Researcher: The target is an Amphi-Trp domain-containing protein from Haloprofundus: MADKTQSKQERTGPEFAGYLRRIADEFDSGGDVRLSIGNKEVTVHPPESFDTEVSVTERSSKLRGDKETVEITAEWKVK

The starting minibinder is: SKEHEAEQRARTPDGTITLTLTIINSPDGWQRITLRLEKDAKGGSSSAEFREFAAEAARALASRSKSQ

Here is the predicted structure of the unmutated complex.
């Protein structure tokens, strides 16, 4: 059985932006990346460079309204 | 495998913006990160704020080691 940790939080605009900027700062620092998941810190070990995949989806619906999604995925081998 | 997920939601006058950060640690030593930014706005176009957040998310994963 896979372990899962999940956190959901509601934020002000500045708090939301701050979370994103902290992620960017960690990746920019080089070395290991420490990320906050709720009250827990998770560390990942990205290499100096890695492949990314970006997906952009735009949906327009008279029933549901407009929805825009940007998804960015990256993976690497830790070694 | 172990999975960690954090969802951050911000309500704006023209919709809700959601960021989901997902981290997966696989048994064979692979790690995966997914950042998903989503805006739900009825009848509106995307805001400059959402585009700025999406650009920041893309930059967070693309500018790892000072590549310019």
């Amino acid at each position: 059985m896979a372990d899962k940790t999940q956190s959901k939080q509601e934020r002000t605009g500045p708090e939301f932006a701050g979370y994103l900027r902290r992620i960017a700062d960690e990746f920019d620092s080089g070395g290991d990346v420490r990320l906050s998941i709720g009250n827990k810190e998770v560390t990942v070990h990205p290499p100096e460079s890695f492949d990314t995949e970006v997906s952009v989806t735009e949906r327009s619906s008279k029933l549901r309204g407009d929805k825009e999604t940007v998804e960015i995925t990256a993976e690497w081998k830790v070694k | 495998s172990k999975e960690h997920e954090a969802e951050q939601r911000a309500r704006t006058p023209d919709g809700t913006i959601t960021l989901t950060l997902t981290i997966i640690n696989s048994p064979d030593g692979w790690q995966r990160i997914t950042l998903r930014l989503e805006k739900d706005a009825k009848g509106g176009s995307s805001s400059a704020e959402f585009r700025e957040f999406a650009a920041e998310a893309a930059r967070a994963l693309a500018s790892r080691s000072k590549s310019q």

Modeller: All structures and binding changes here are computed, not measured.

Researcher: Do the binder edits Ile23→Asn, Gln31→Phe and Lys42→Asp make it weaker?

Modeller: Yes, far weaker in prediction, so they are dropped. No reliable complex emerges. Ile23 originally touches target Leu35 and Val42, while Gln31 hydrogen-bonds to target His45 and Trp76. Lost hydrophobic packing or lost hydrogen bonds could be responsible.

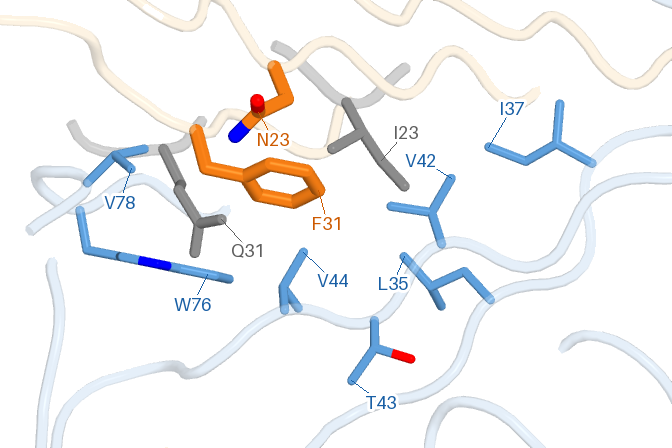
Gln31→Phe and Ile23→Asn, old side chains gray and new orange, with target Leu35, Val42 and Trp76 in blue. Dashes in these pictures mark polar contacts in a single prediction; the text counts only contacts that most of the models share.

Researcher: How do Leu21→Pro, Ile33→Leu and Lys39→Phe compare with the running best?

Modeller: They probably match it and are not kept. Pro21 retains target Tyr19 but loses target Leu35 and Ile37. Leu33 preserves the aromatic contacts, and position 39 still pairs with target Glu68 through its backbone.

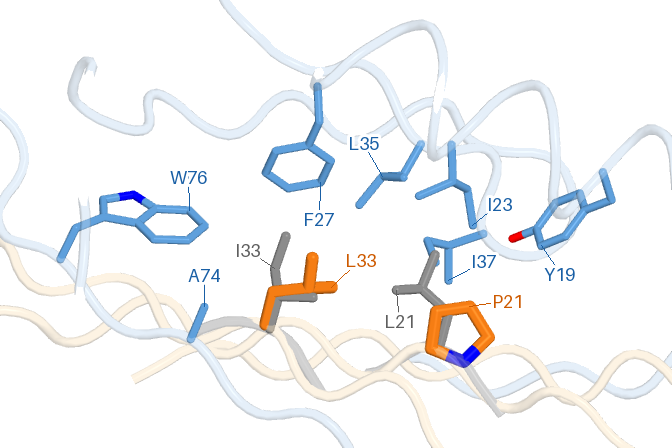
Ile33→Leu and Leu21→Pro with target Tyr19, Phe27 and Trp76.

Researcher: Do Gln8→Asn, Ser45→Asp and Ala54→Met weaken or strengthen the grip?

Modeller: Neither, by prediction, so the starting design stays. The shorter amide of Asn8 still hydrogen-bonds to target Arg11, though it leaves target Phe16. Asp45 makes no lasting contact, and Met54 meets target Val70 as alanine does.

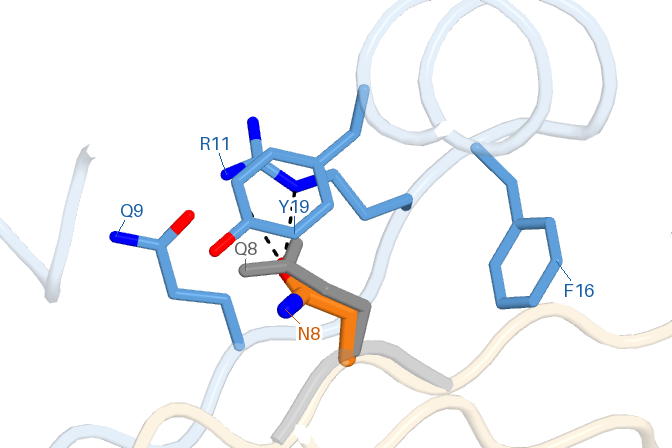
Gln8→Asn with target Arg11, Phe16 and Tyr19.

Researcher: Could Leu37→Gln, Glu52→His and Leu61→Met give a tighter hold?

Modeller: No, the modelled hold is looser, and they are discarded. Gln37 still touches target Phe16, where a polar amide may fit poorly. Met61 keeps leucine's partners and position 52 stays off the interface, but no edit is isolated.

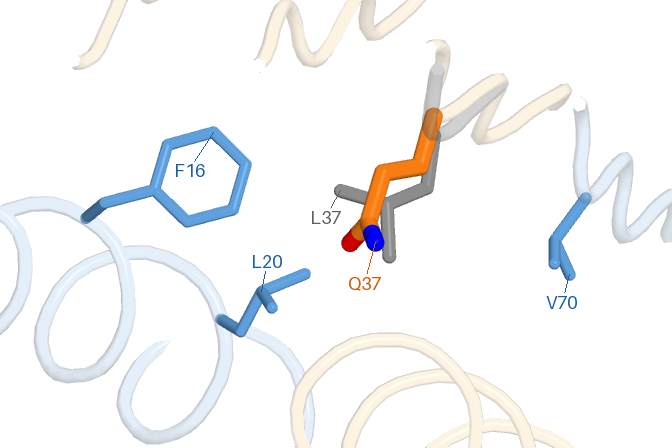
Leu37→Gln with target Phe16, Leu20 and Val70.

Researcher: Does binding rise after Glu5→Gln, Leu35→Ile and Arg64→Pro?

Modeller: No, predicted binding stays flat, so nothing carries forward. Binder positions 5 and 35 keep their strand pairing. Pro64 loses arginine's hydrogen bonds to the target backbone at Phe27, Gly31, Pro46 and Pro47; the contacts don't explain why that is tolerated.

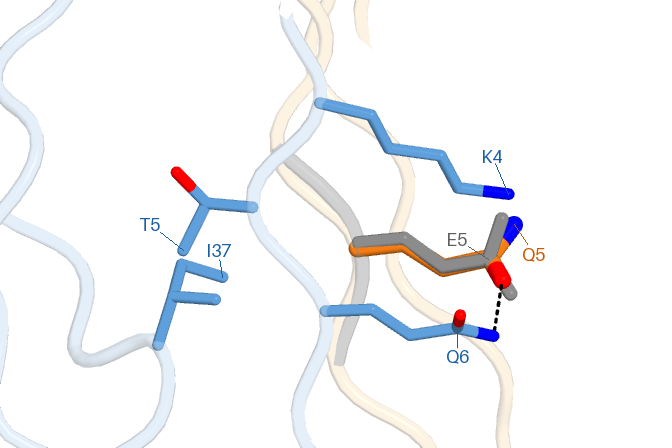
Glu5→Gln with target Lys4, Thr5 and Gln6.

Researcher: Is the mutant with Ile33→Leu and Gly43→Lys weaker?

Modeller: Not weaker, just equivalent in prediction, and not adopted. Leucine, similar to isoleucine in bulk, still lies against target Phe27 and Trp76. Binder loop position 43 only grazes target Asp66 either way.

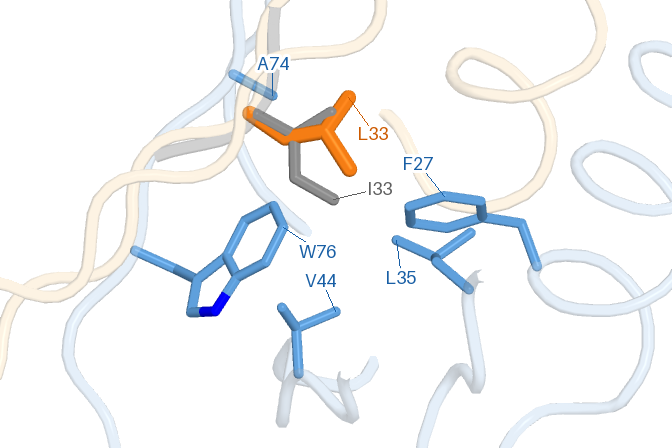
Ile33→Leu with target Phe27, Ala74 and Trp76.

Researcher: How do Ala6→Phe and Gly43→Ser fare against the running best?

Modeller: They probably match it, so it stands. Phe6 reaches beyond target Ile37 to Ser7, Gln9 and Tyr19, but binder Leu21 loses target Ile37, perhaps offsetting the gain. Ser43 remains peripheral.

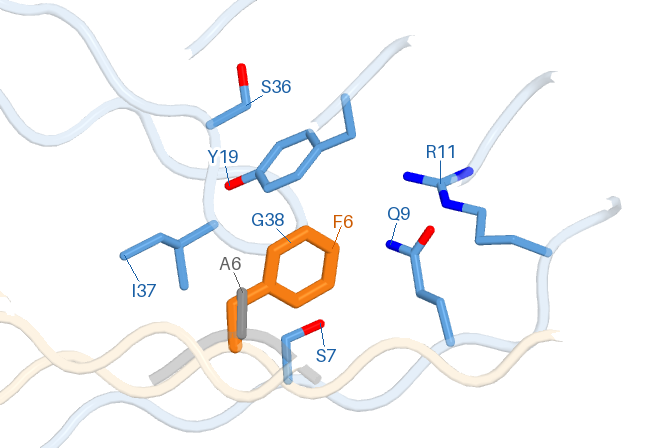
Ala6→Phe with target Ser7, Gln9, Tyr19 and Ile37.

Researcher: Do Gln31→Gly and Arg36→Glu weaken or strengthen the grip?

Modeller: They weaken the predicted grip and are dropped. Gly31 keeps backbone pairing with target Trp76 but loses glutamine's side-chain hydrogen bonds and its packing against target Val44, Trp76 and Val78. Glu36 still touches target Thr69, though its reversed charge may also matter.

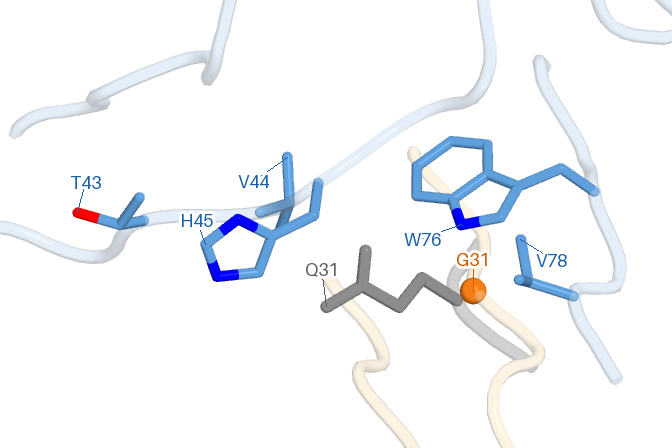
Gln31→Gly with target Val44, His45 and Trp76.

Researcher: Could Leu19→Asp, Gln31→Met and Leu35→Phe tighten the hold?

Modeller: No, a far looser hold is predicted, with no dependable complex, so they are discarded. Binder Leu19 normally sits among target Phe16, Tyr19 and Leu20, where burying a charge is probably costly. The other edits remove an amide and add bulk on a pairing strand, and may contribute.

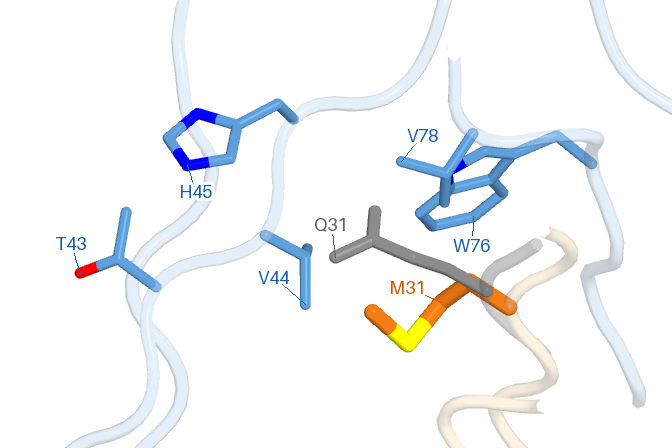
Gln31→Met with target Val44, His45 and Trp76.

Researcher: Does binding rise with Ser1→His and Ile17→Met?

Modeller: No, computed binding is level, and neither is kept. His1 loses a backbone hydrogen bond to target Asp3, perhaps cheap at a strand's tip. Met17 preserves the hydrophobic contact with target Phe16.

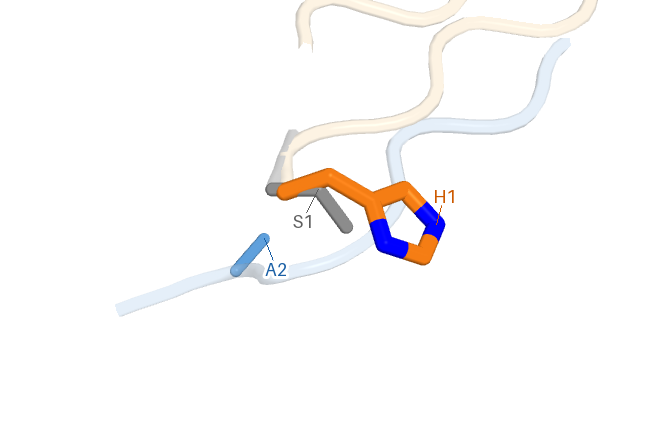
Ser1→His with target Ala2.

Researcher: Do Gln8→Trp, Gln31→Phe and Leu35→Phe make a weaker binder?

Modeller: Yes, much weaker in prediction, so they are dropped. Trp8 loses the hydrogen bond to target Arg11, and Phe31 loses the side-chain bonds to target His45 and Trp76. Phe35 reaches target Ile23, while binder Ile33 leaves target Phe27. The rings may crowd the interface.

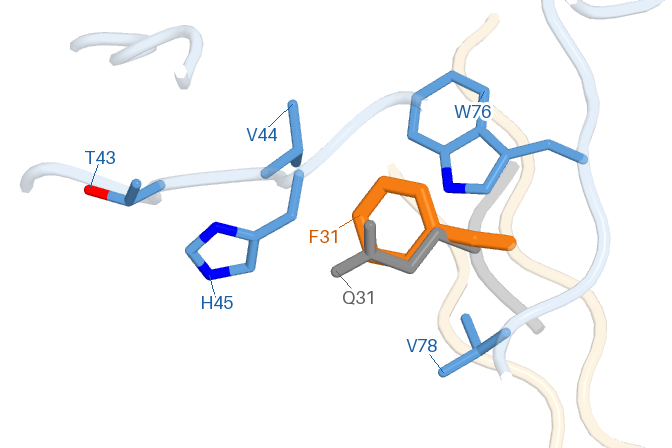
Gln31→Phe with target Val44, His45 and Trp76.

Researcher: How do Leu21→Met and Ala41→Pro compare with the running best?

Modeller: They probably outperform it, and this mutant becomes the running best. Met21 trades target Tyr19 and Ile37 for target Ile23, keeping target Leu35. Pro41 replaces a backbone hydrogen bond to target Asp66 with packing along target Gly65 to Lys67. Flexible methionine may fit better, or proline may steady the loop.

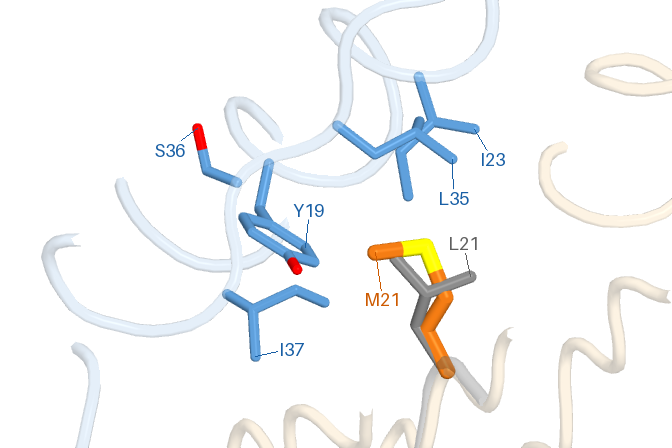
Leu21→Met with target Tyr19, Ile23, Leu35 and Ile37.

Researcher: Do Glu7→Phe, Ile33→Gly and Glu38→Leu weaken or strengthen the grip?

Modeller: They greatly weaken the predicted grip and are not kept. No trustworthy complex results. Glycine removes the side chain facing target Phe27 and Trp76 and may destabilize the strand. Replacing the glutamates beside target Lys8 and Thr69 could also hurt.

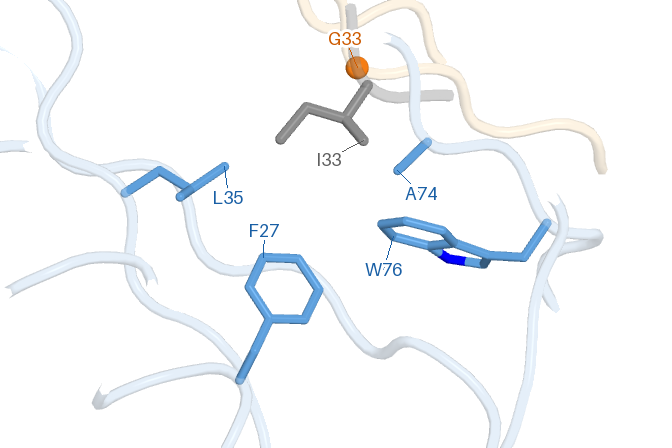
Ile33→Gly with target Phe27, Ala74 and Trp76.

Researcher: Could Met21→His and Leu35→Arg give a tighter hold?

Modeller: No, the expected hold is far looser, so the running best stays. The mutant's placement is uncertain. Beforehand, binder Met21 touches target Ile23 and Leu35, and binder Leu35 pairs with target Ile72. Polar or charged replacements probably suit these greasy surroundings badly.

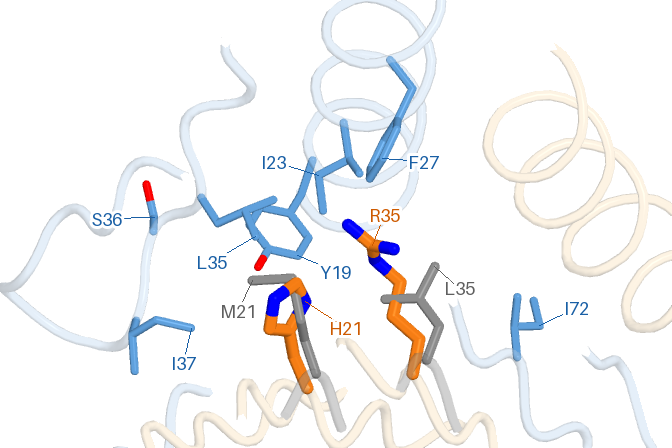
Leu35→Arg and Met21→His with target Ile23, Leu35 and Ile72.

Researcher: Does binding rise after Ile33→Val, Ser46→Glu and Ser67→Asn?

Modeller: No, predicted binding falls, and they are dropped. The smaller Val33 loses target Phe27. Glu46 loses serine's hydrogen bond to target Glu68 and may repel it. Either could matter, whereas position 67 has no lasting contact.

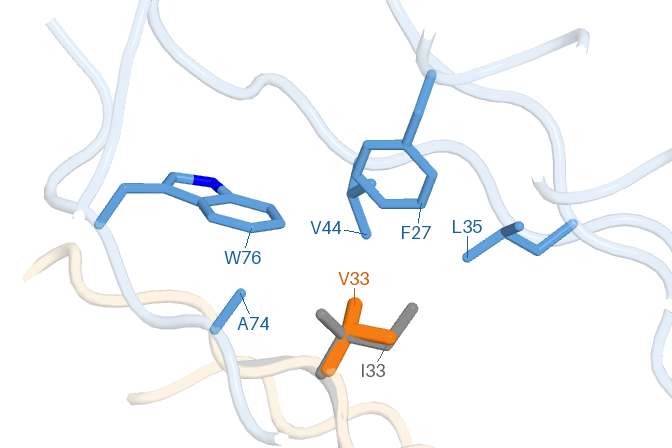
Ile33→Val with target Phe27, Ala74 and Trp76.

Researcher: Do Glu3→Val, Ala10→Leu and Asp40→Glu make the binder weaker?

Modeller: Not weaker; stronger in prediction, and all three join the running best. Leu10 extends from target Phe16 to Thr12 and Gly13. Val3 keeps the same contacts, but favors strands and may relieve repulsion from target Asp3. Glu40 touches target Lys67 without aspartate's salt bridge. The credit cannot be divided.

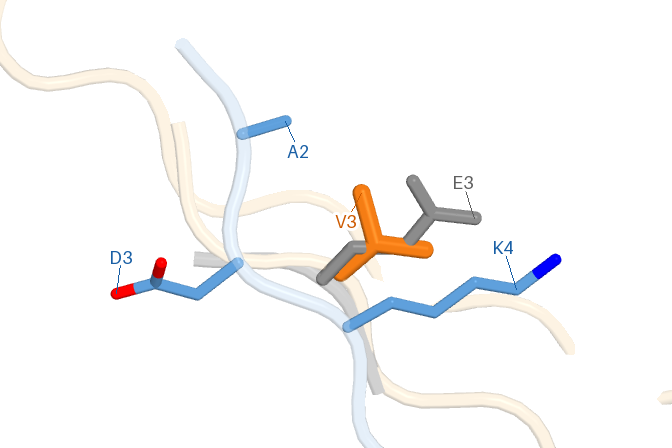
Glu3→Val with target Ala2, Asp3 and Lys4.

Researcher: How do Arg32→Ser and Glu56→Leu compare with the running best?

Modeller: They probably match it and are left out. Ser32 loses the salt bridge to target Glu75, while Leu56 keeps target Leu20 and adds target Arg21. The effects may cancel.

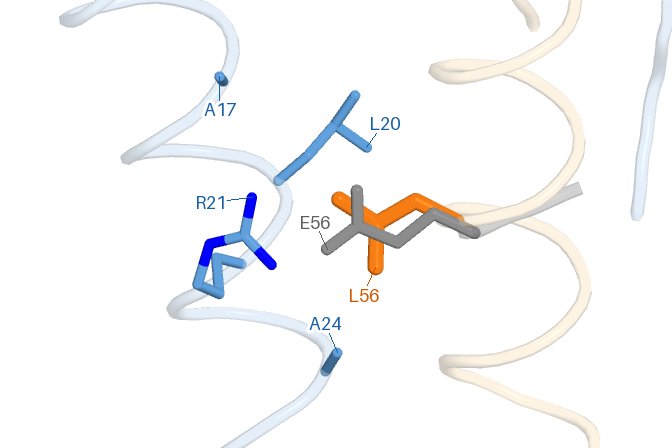
Glu56→Leu with target Leu20 and Arg21.

Researcher: Which design is best overall?

Modeller: The one carrying Glu3→Val, Ala10→Leu, Leu21→Met, Asp40→Glu and Ala41→Pro, with a confidently modelled interface and far better predicted binding than the start: SKVHEAEQRLRTPDGTITLTMTIINSPDGWQRITLRLEKEPKGGSSSAEFREFAAEAARALASRSKSQ

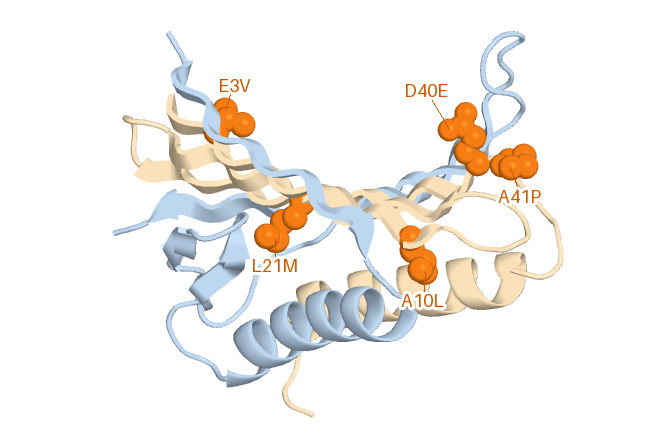
The final complex, target pale blue and binder pale orange, with side chains that differ from the start as orange spheres.

Researcher: What does this target want from a binder?

Modeller: The predictions favor binder strands that pair with target Asp3 to Arg11 and Glu68 to Val78, supported by hydrophobic packing. Binder Leu10, Ile17, Leu19, Leu37 and Phe53 surround target Phe16, while binder Met21, Ile23 and Leu35 cover target Ile23, Leu35 and Val42. Binder position 33 appears to need isoleucine or leucine against target Phe27 and Trp76, and position 31 a glutamine that both packs and hydrogen-bonds. Binder positions 1 and 43 look tolerant.

Although the evidence comes from combined edits, the predictions disfavor polar or charged residues in the hydrophobic patches, shrinking position 33, replacing Gln31 and crowding the interface with several aromatic rings.